Client: What chemical problem does this site on bacterial FabZ, the 3-hydroxyacyl-[acyl-carrier-protein] dehydratase, pose for a 93-residue minibinder?

The target is: MTTTTLDIHQILKLLPHRYPFLLVDRVLDMEKGKRITALKNVTMNEPFFNGHFPHRPVMPGVLMLEAMAQAAALLSFHSLDIVPDDNTVYYFAAIDGARFKRPVEPGDQLTLEVEIERMKAGISKFKGRALVGSELACEATLMCAMRQIN

The starting binder is: ETIEELIERVYKAMYGDDAEVEVTELPDGSFKVVATTIEDGERKVEVSVYPKFKSWAEALALADEYLNKGYDVTLFQAIDSKGDTYFLVRWRR

Folding the sequences together gives this model.
């Protein structure tokens, strides 16, 4: 059984995101060309709780979507054997069908599960889910684009 | 790549390569998208209007509001040929 894992040091080499926008702590499993399972620990010290909300910390739903997009980027780079450089722009092109099923709070660990549905014409399509334990917190279809500058 | 070309590529990823997509920028800067698709042998036409934002924060706030009301929300992030970033938002029931 072959399992691809990435620690934070390896993730930092692949994603340009840094504090406070890097939302993937570890890759637990990755199958080239198919899927990724990653995680994000949600702590009381997350900067996005500043003002959201003063008496009830709740992770913004759009940041769950961003976390899934970062996992999708890692899956894409691995699947295409790409090491991104300063001229590589990777971004979500669209998010569709987003659903939020439960709030995510300090103490939760998000499991980010992303599957490739299609990679064609510079757009990659993914099915993304974020879970806390066995409970679905968020799901969406993600479409990401990669471009070389110039 | 223009915003129109990105929208077309995204729609084909969403609905299939056979989708016919027409994108028109409206006077207020929003984008009207007419997509003709084939579902189970039936021709379907979908018309959507996407307000455009330069601010990610504004686009996210609007998307979050409509998601919380139970709408389906679609977000695009587009980078034009000049390197300027734009955000398009649609909500529907």
């Amino acid at each position: 059984m072959t399992t691809t894992t990435l620690d934070i040091h390896q993730i930092l080499k692949l994603l340009p995101h840094r504090y406070p926008f890097l939302l993937v702590d570890r890759v637990l499993d990755m199958e080239k060309g198919k899927r990724i399972t990653a995680l994000k620990n949600v702590t009381m010290n997350e900067p996005f709780f500043n003002g959201h909300f003063p008496h009830r910390p709740v992770m913004p739903g759009v940041l769950m979507l961003e976390a899934m997009a970062q996992a999708a980027a890692l899956l894409s780079f691995h699947s295409l054997d790409i090491v991104p450089d300063d001229n590589t722009v990777y971004y979500f092109a669209a998010i569709d069908g987003a659903r939020f099923k439960r709030p995510v709070e300090p103490g939760d660990q998000l499991t980010l599960e992303v599957e490739i549905e299609r990679m064609k014409a510079g757009i990659s399509k993914f099915k993304g889910r974020a879970l806390v334990g066995s409970e679905l917190a968020c799901e969406a279809t993600l479409m990401c684009a990669m471009r070389q500058i110039n | 790549e223009t915003i129109e070309e990105l929208i077309e590529r995204v729609y084909k990823a969403m609905y299939g390569d056979d989708a016919e997509v027409e994108v028109t920028e409206l006077p207020d800067g929003s984008f009207k998208v007419v997509a003709t698709t084939i579902e189970d042998g039936e021709r379907k036409v979908e018309v959507s209007v996407y307000p455009k934002f330069k601010s990610w924060a504004e686009a996210l706030a609007l998307a979050d509001e409509y998601l919380n009301k139970g709408y389906d929300v679609t977000l695009f992030q587009a980078i034009d040929s000049k390197g300027d970033t734009y955000f398009l938002v649609r909500w529907r029931r």

Consultant: The site is mostly strands, with nonpolar side chains lying close to acidic and basic ones. A binder has to cover the greasy surface without leaving charges or backbone polar groups buried and unpartnered. All the structures and binding outcomes we discuss come from computation, and none from measurement.

Client: What does F to M at position 76, in the binder's fourth strand, do?

Consultant: It is predicted to strengthen binding greatly, and this variant becomes the current lead. The starting binder cannot be placed reliably on the target, whereas M76 rests against target A94. A flexible, unbranched chain may fit there more easily than a rigid ring.

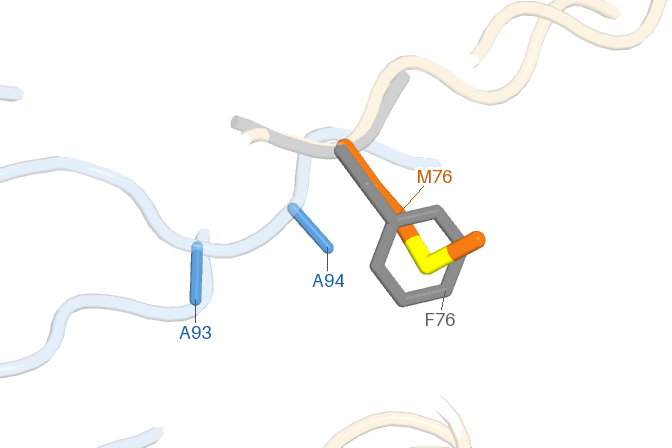
F to M at position 76 near target A93 and A94, with the old side chain gray, the new one orange and target residues blue. Throughout, dashed lines are the polar contacts of just the one model drawn; the discussion ignores those that don't recur across predictions.

Client: And W to V at position 56, in the second helix?

Consultant: That is predicted to weaken binding, so W56 stays. Tryptophan lies against target F92, while valine finds no lasting partner. Binder A13 gains contact with target I123, but this apparently cannot replace the meeting of two aromatic side chains.

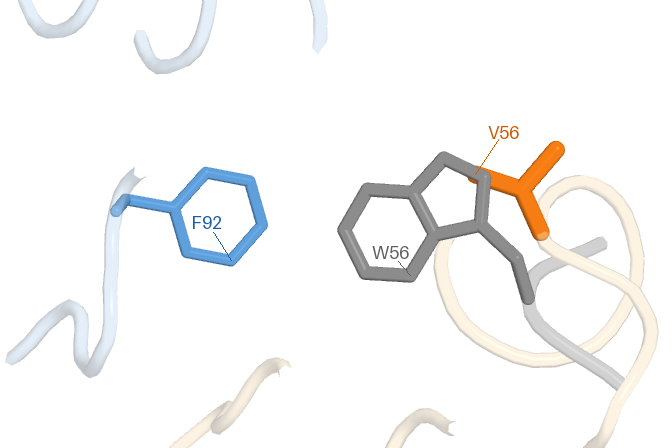
W to V at position 56, shown with target F92.

Client: How about D to E at position 17, in a loop?

Consultant: The variant is inferior by the score and is set aside. Aspartate forms salt bridges with target R118 and K120, while glutamate only grazes K120. The charge is the same, so the longer chain may sit awkwardly here; the lost bridges are not necessarily the cause.

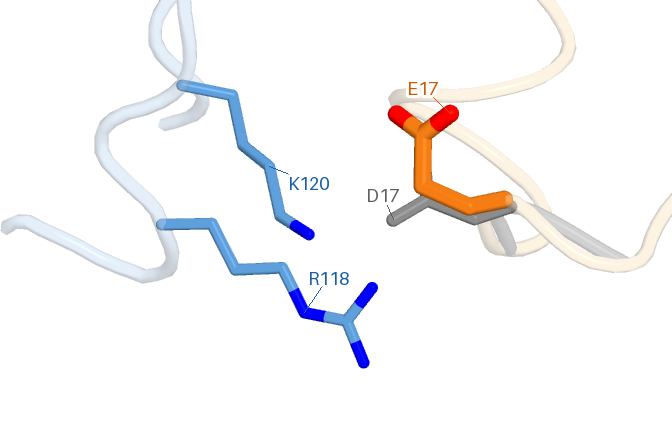
D to E at position 17, shown with target R118 and K120.

Client: What happens with Q to V at position 77, in the fourth strand?

Consultant: It is predicted to destabilize the complex severely, and Q77 is retained. Glutamine touches target Y91 and F92, hydrogen bonds to the F92 backbone, and pairs its own backbone with target A93. With valine, no reliable binding arrangement emerges. A short nonpolar branch presumably lacks both the reach and the amide this spot needs.

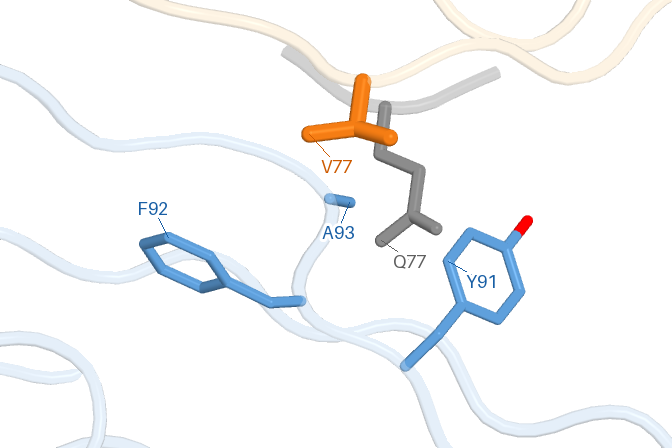
Q to V at position 77 beside target Y91, F92 and A93.

Client: And D to E at position 72, in the same strand?

Consultant: This edit is predicted to improve binding and joins M76 in the current lead. Aspartate makes a salt bridge with target R99; glutamate instead lies along target G97 and R99. Binder D64, G70 and V73 gain hydrogen bonds to target G61, R99 and A98, respectively, though binder D17 loses its bridge to target R118. The extra length may let the neighboring backbones settle together.

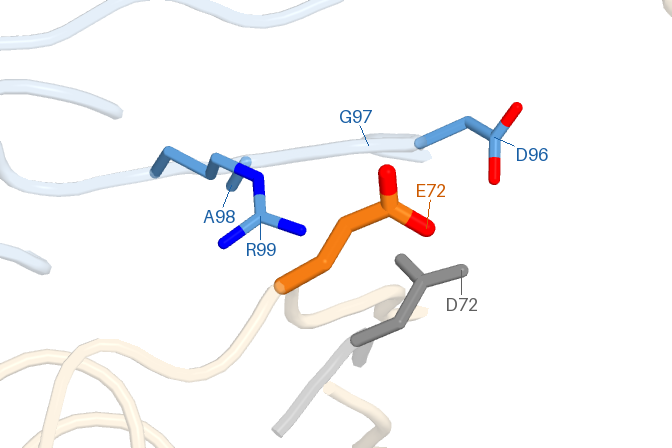
D to E at position 72 alongside target D96 through R99.

Client: What about L to Y at position 75, midway along that strand?

Consultant: Binding is predicted to be sharply impaired, so leucine stays. Both residues pair backbones with target I95, but tyrosine trades leucine's packing against I95 for contact with target F92. Binder W56 and Q77 lose their hold on F92, suggesting that the ring crowds them out. Gains between binder A13 and target M143, and binder D17 and target R118, do not compensate.

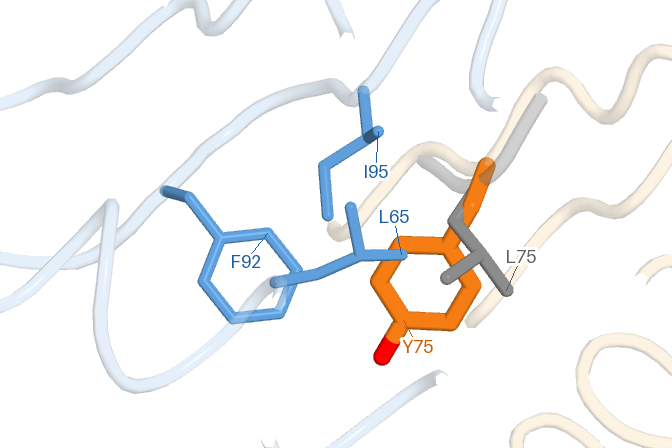
L to Y at position 75 among target L65, F92 and I95.

Client: And L to A at position 75?

Consultant: Alanine is far inferior by the score and is dropped. The backbone hydrogen bond to target I95 survives, but the packing against it disappears, as does that of binder Q77 against target F92. A methyl group probably leaves this nonpolar patch underfilled.

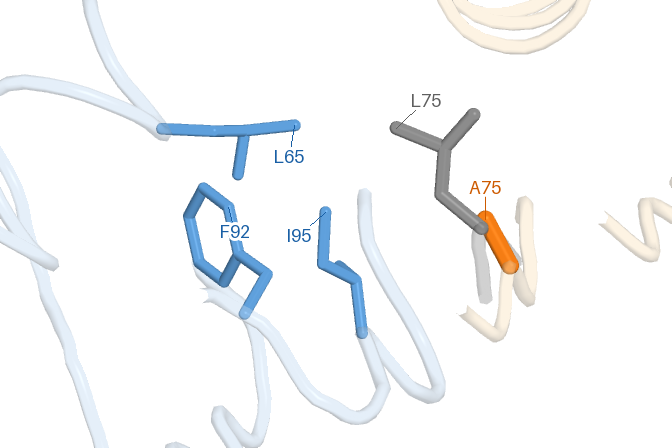
L to A at position 75 among target L65, F92 and I95.

Client: What does M to F at position 76 do with E72 in place?

Consultant: Restoring phenylalanine is predicted to diminish binding, so the current lead keeps methionine. Either side chain contacts target A94, so the contacts alone do not explain the gap, although the direction agrees with the first trial.

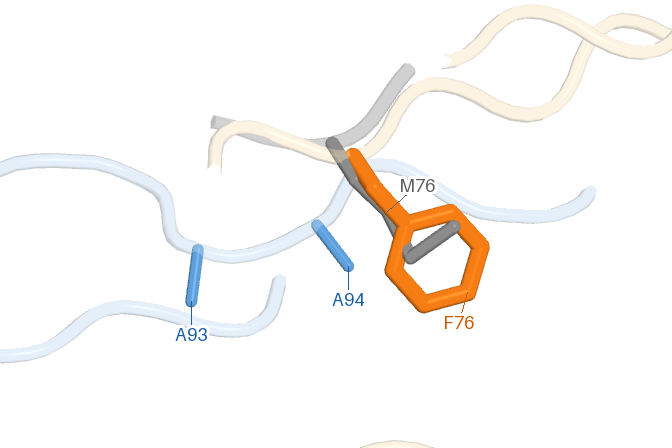
M to F at position 76 near target A93 and A94.

Client: How does A to F at position 13, in the first helix, fare?

Consultant: Predicted binding is about the same, and alanine stays. Alanine touches target I123; phenylalanine also reaches target R118, S124, K125 and M143, and its backbone hydrogen bonds to R118. Binder D17 regains its bridge to R118, while binder I79 leaves target Y91. A wider footprint brings no net benefit here.

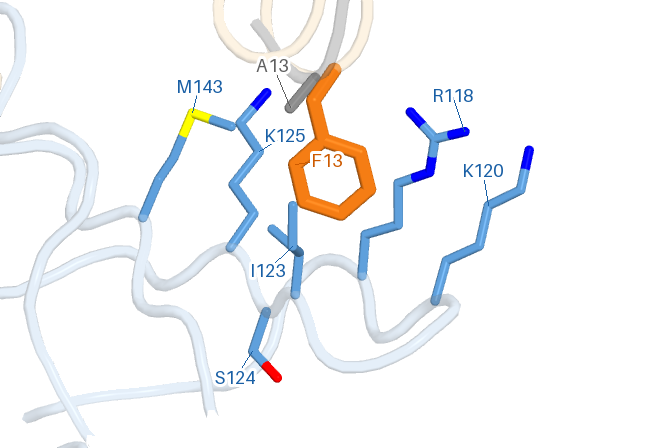
A to F at position 13 with target R118, K120, I123, S124, K125 and M143.

Client: And L to F at position 75?

Consultant: It is predicted to weaken binding and is not kept. Like tyrosine, phenylalanine preserves the backbone bond to target I95 but shifts its side chain to target F92. Binder A13 and D17 make the same gains as with tyrosine, while binder Q77 and I79 lose packing against target F92 and Y91. Again, a ring seems to disturb its neighbors.

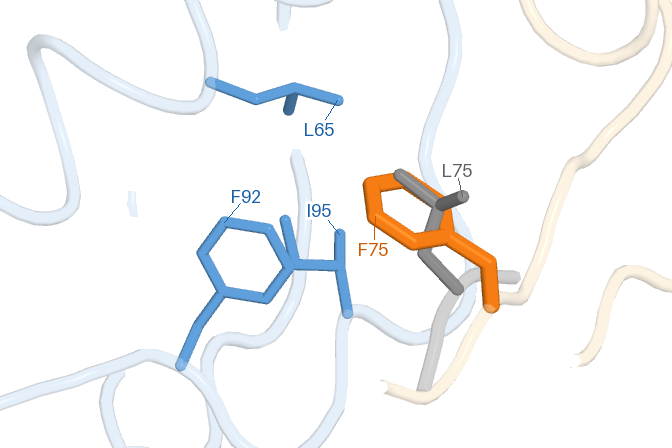
L to F at position 75 among target L65, F92 and I95.

Client: What comes of D to A at position 17?

Consultant: The score is essentially unchanged, so the current lead stands. There, D17 has a salt bridge to target K120, whereas alanine makes no persistent contact. That ion pair appears dispensable, perhaps because water competes well for charges on a loop.

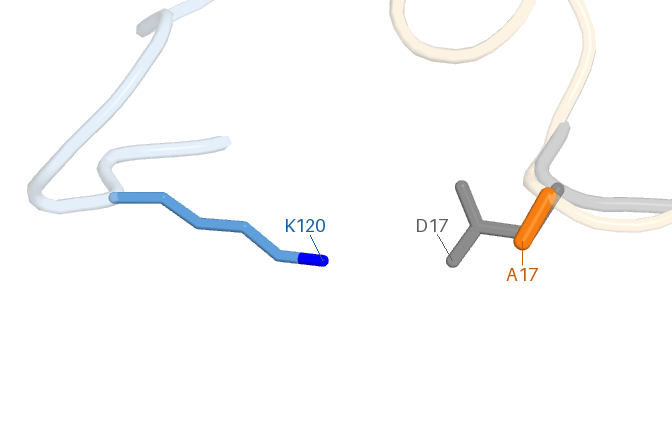
D to A at position 17, shown with target K120.

Client: What about T to M at position 74, in the fourth strand?

Consultant: The edit is predicted to destabilize the complex, and threonine remains. Both residues touch target D96, but only threonine hydrogen bonds to it. Binder E72 also ends up near D96, so the target's carboxylate loses a donor and may face some repulsion.

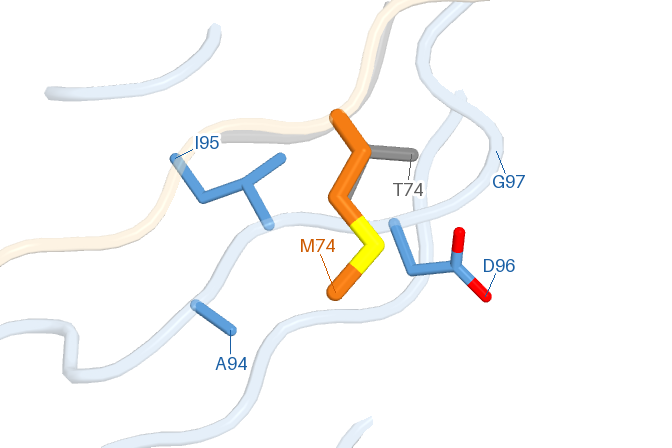
T to M at position 74 alongside target A94 through G97.

Client: And Y to I at position 71, in the loop before that strand?

Consultant: Binding is predicted to diminish greatly, so Y71 stays. Tyrosine only brushes target A98 and R99, and isoleucine has no stable contact. Nearby, binder D64 and G70 lose their hydrogen bonds to target G61 and R99, and binder E72 slips off R99 toward the like charge of target D96. Binder D17 does recover its bridge to target R118. Tyrosine may serve mainly to hold this loop in shape.

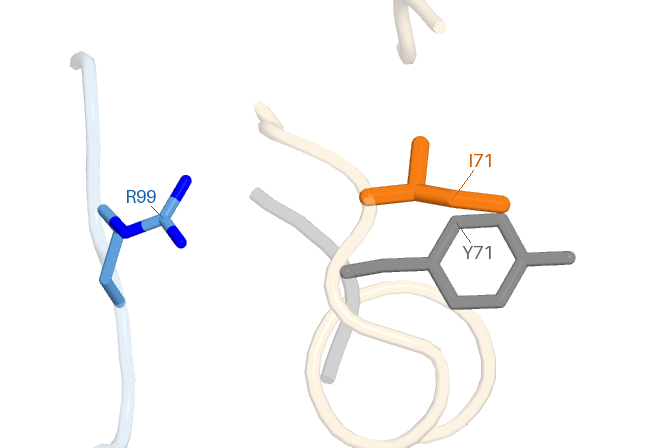
Y to I at position 71, shown with target R99.

Client: How does T to H at position 74 compare?

Consultant: It is far inferior to the current lead by the score and is discarded. Histidine touches and hydrogen bonds to target D96, just as threonine does. However, binder R90 loses its salt bridge to D96, and binder Q77 its packing against target F92. The larger ring may supply one bond while displacing other partners.

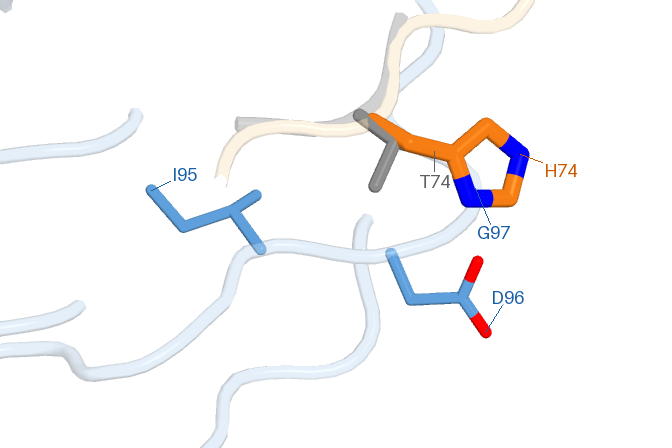
T to H at position 74 beside target I95, D96 and G97.

Client: What does M to S at position 14, in the first helix, do?

Consultant: It leaves predicted binding roughly level and is not adopted. Methionine lies against target D96 and M143, with a hydrogen bond from its backbone to target K125. Serine merely skims these residues, which suggests that methionine's contacts add little overall.

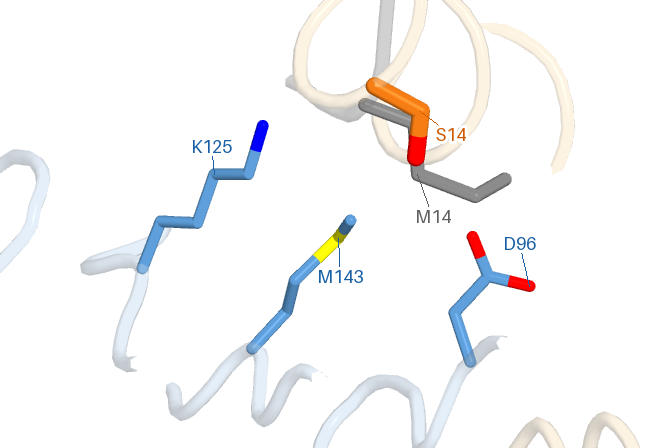
M to S at position 14 near target D96, K125 and M143.

Client: And M to F at position 14?

Consultant: That is predicted to impair binding, so methionine stays. The ring keeps contact with target D96 and M143 and adds target A94, and binder A13 reaches M143. Yet the backbone bond to target K125 goes, along with the packing of binder Q77 and I79 against target F92 and Y91. Rigid bulk here may nudge the fourth strand out of place.

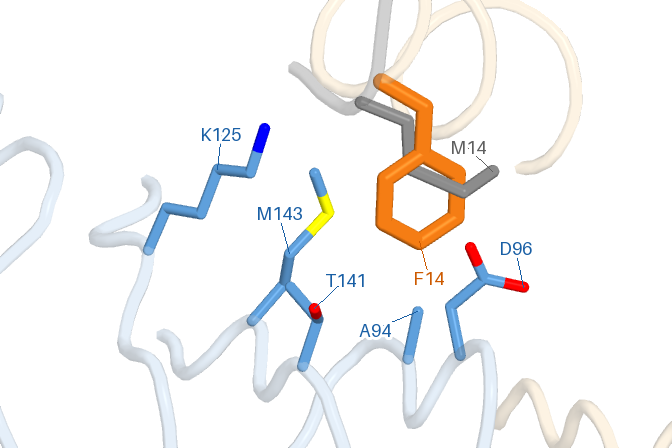
M to F at position 14 with target A94, D96, K125, T141 and M143.

Client: What about L to D at position 67, in the second helix?

Consultant: The complex is predicted to be strongly destabilized, and L67 is kept. Leucine covers target A98, R99 and F100; aspartate holds only R99, with a salt bridge. Binder D64 and G70 lose their hydrogen bonds to the target, binder M14 leaves target D96, and binder E72 approaches that acid, though binder W56 gains target V62. An ion pair seems a poor substitute for leucine's nonpolar cover.

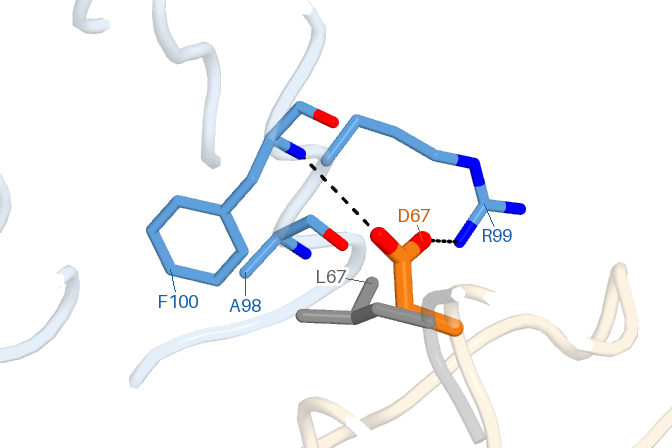
L to D at position 67 near target A98, R99 and F100, with the old binder laid onto the new pose.

Client: And L to A at position 60, in the same helix?

Consultant: This is predicted to boost binding greatly, making it the current lead. Leucine presses against target V62, while alanine scarcely reaches it. Removing bulk may let the helix seat better, though that lighter contact does not itself explain so large a gain.

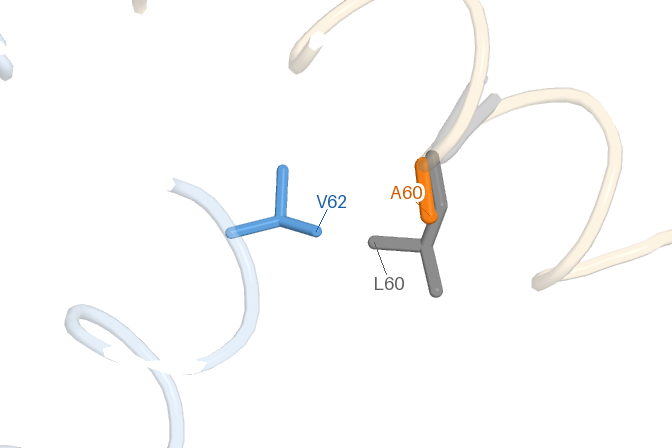
L to A at position 60, shown with target V62.

Client: Which design ranks highest overall?

Consultant: The one combining F to M at position 76, D to E at position 72 and L to A at position 60. It is far superior to the start by the score, and its interface is predicted with confidence.

Its sequence is: ETIEELIERVYKAMYGDDAEVEVTELPDGSFKVVATTIEDGERKVEVSVYPKFKSWAEAAALADEYLNKGYEVTLMQAIDSKGDTYFLVRWRR

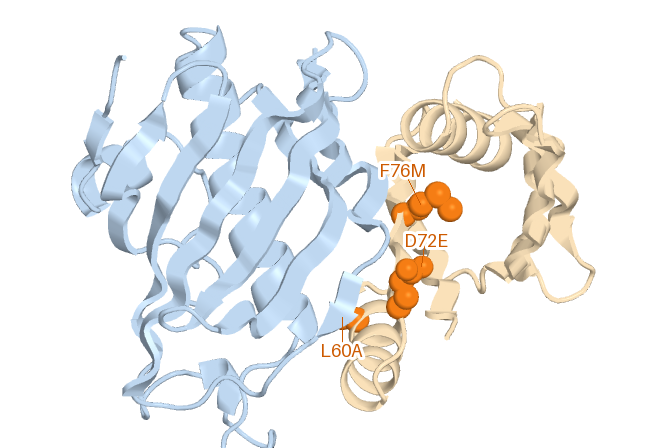
The whole final complex, with the target pale blue, the binder pale orange and side chains that differ from the start as orange spheres.

Client: So what does this target want from a binder?

Consultant: The predictions favor a strand that pairs its backbone with the target stretch from A93 to A98, here through binder V73, L75 and Q77. Along that binder strand, they prefer glutamate at 72 beside target R99, a compact hydrogen-bonding threonine at 74 for target D96, leucine at 75 against target I95, flexible methionine at 76 over target A94, and glutamine at 77 to reach the backbone of target F92. Binder R90 gives D96 a charged partner.

Around the strand, they favor aromatic W56 against target F92, nonpolar L67 against target A98 through F100, a small residue at 60 facing target V62, and Y71, probably as a loop support.

They argue against rings at binder positions 14, 74, 75 and 76, against shrinking 56, 75 or 77, and against an acid at 67 or a longer one at 17. Adding contacts at 13 or trimming them at 14 makes little predicted difference, so a close fit along the paired strands appears to matter more than simply touching more of the target.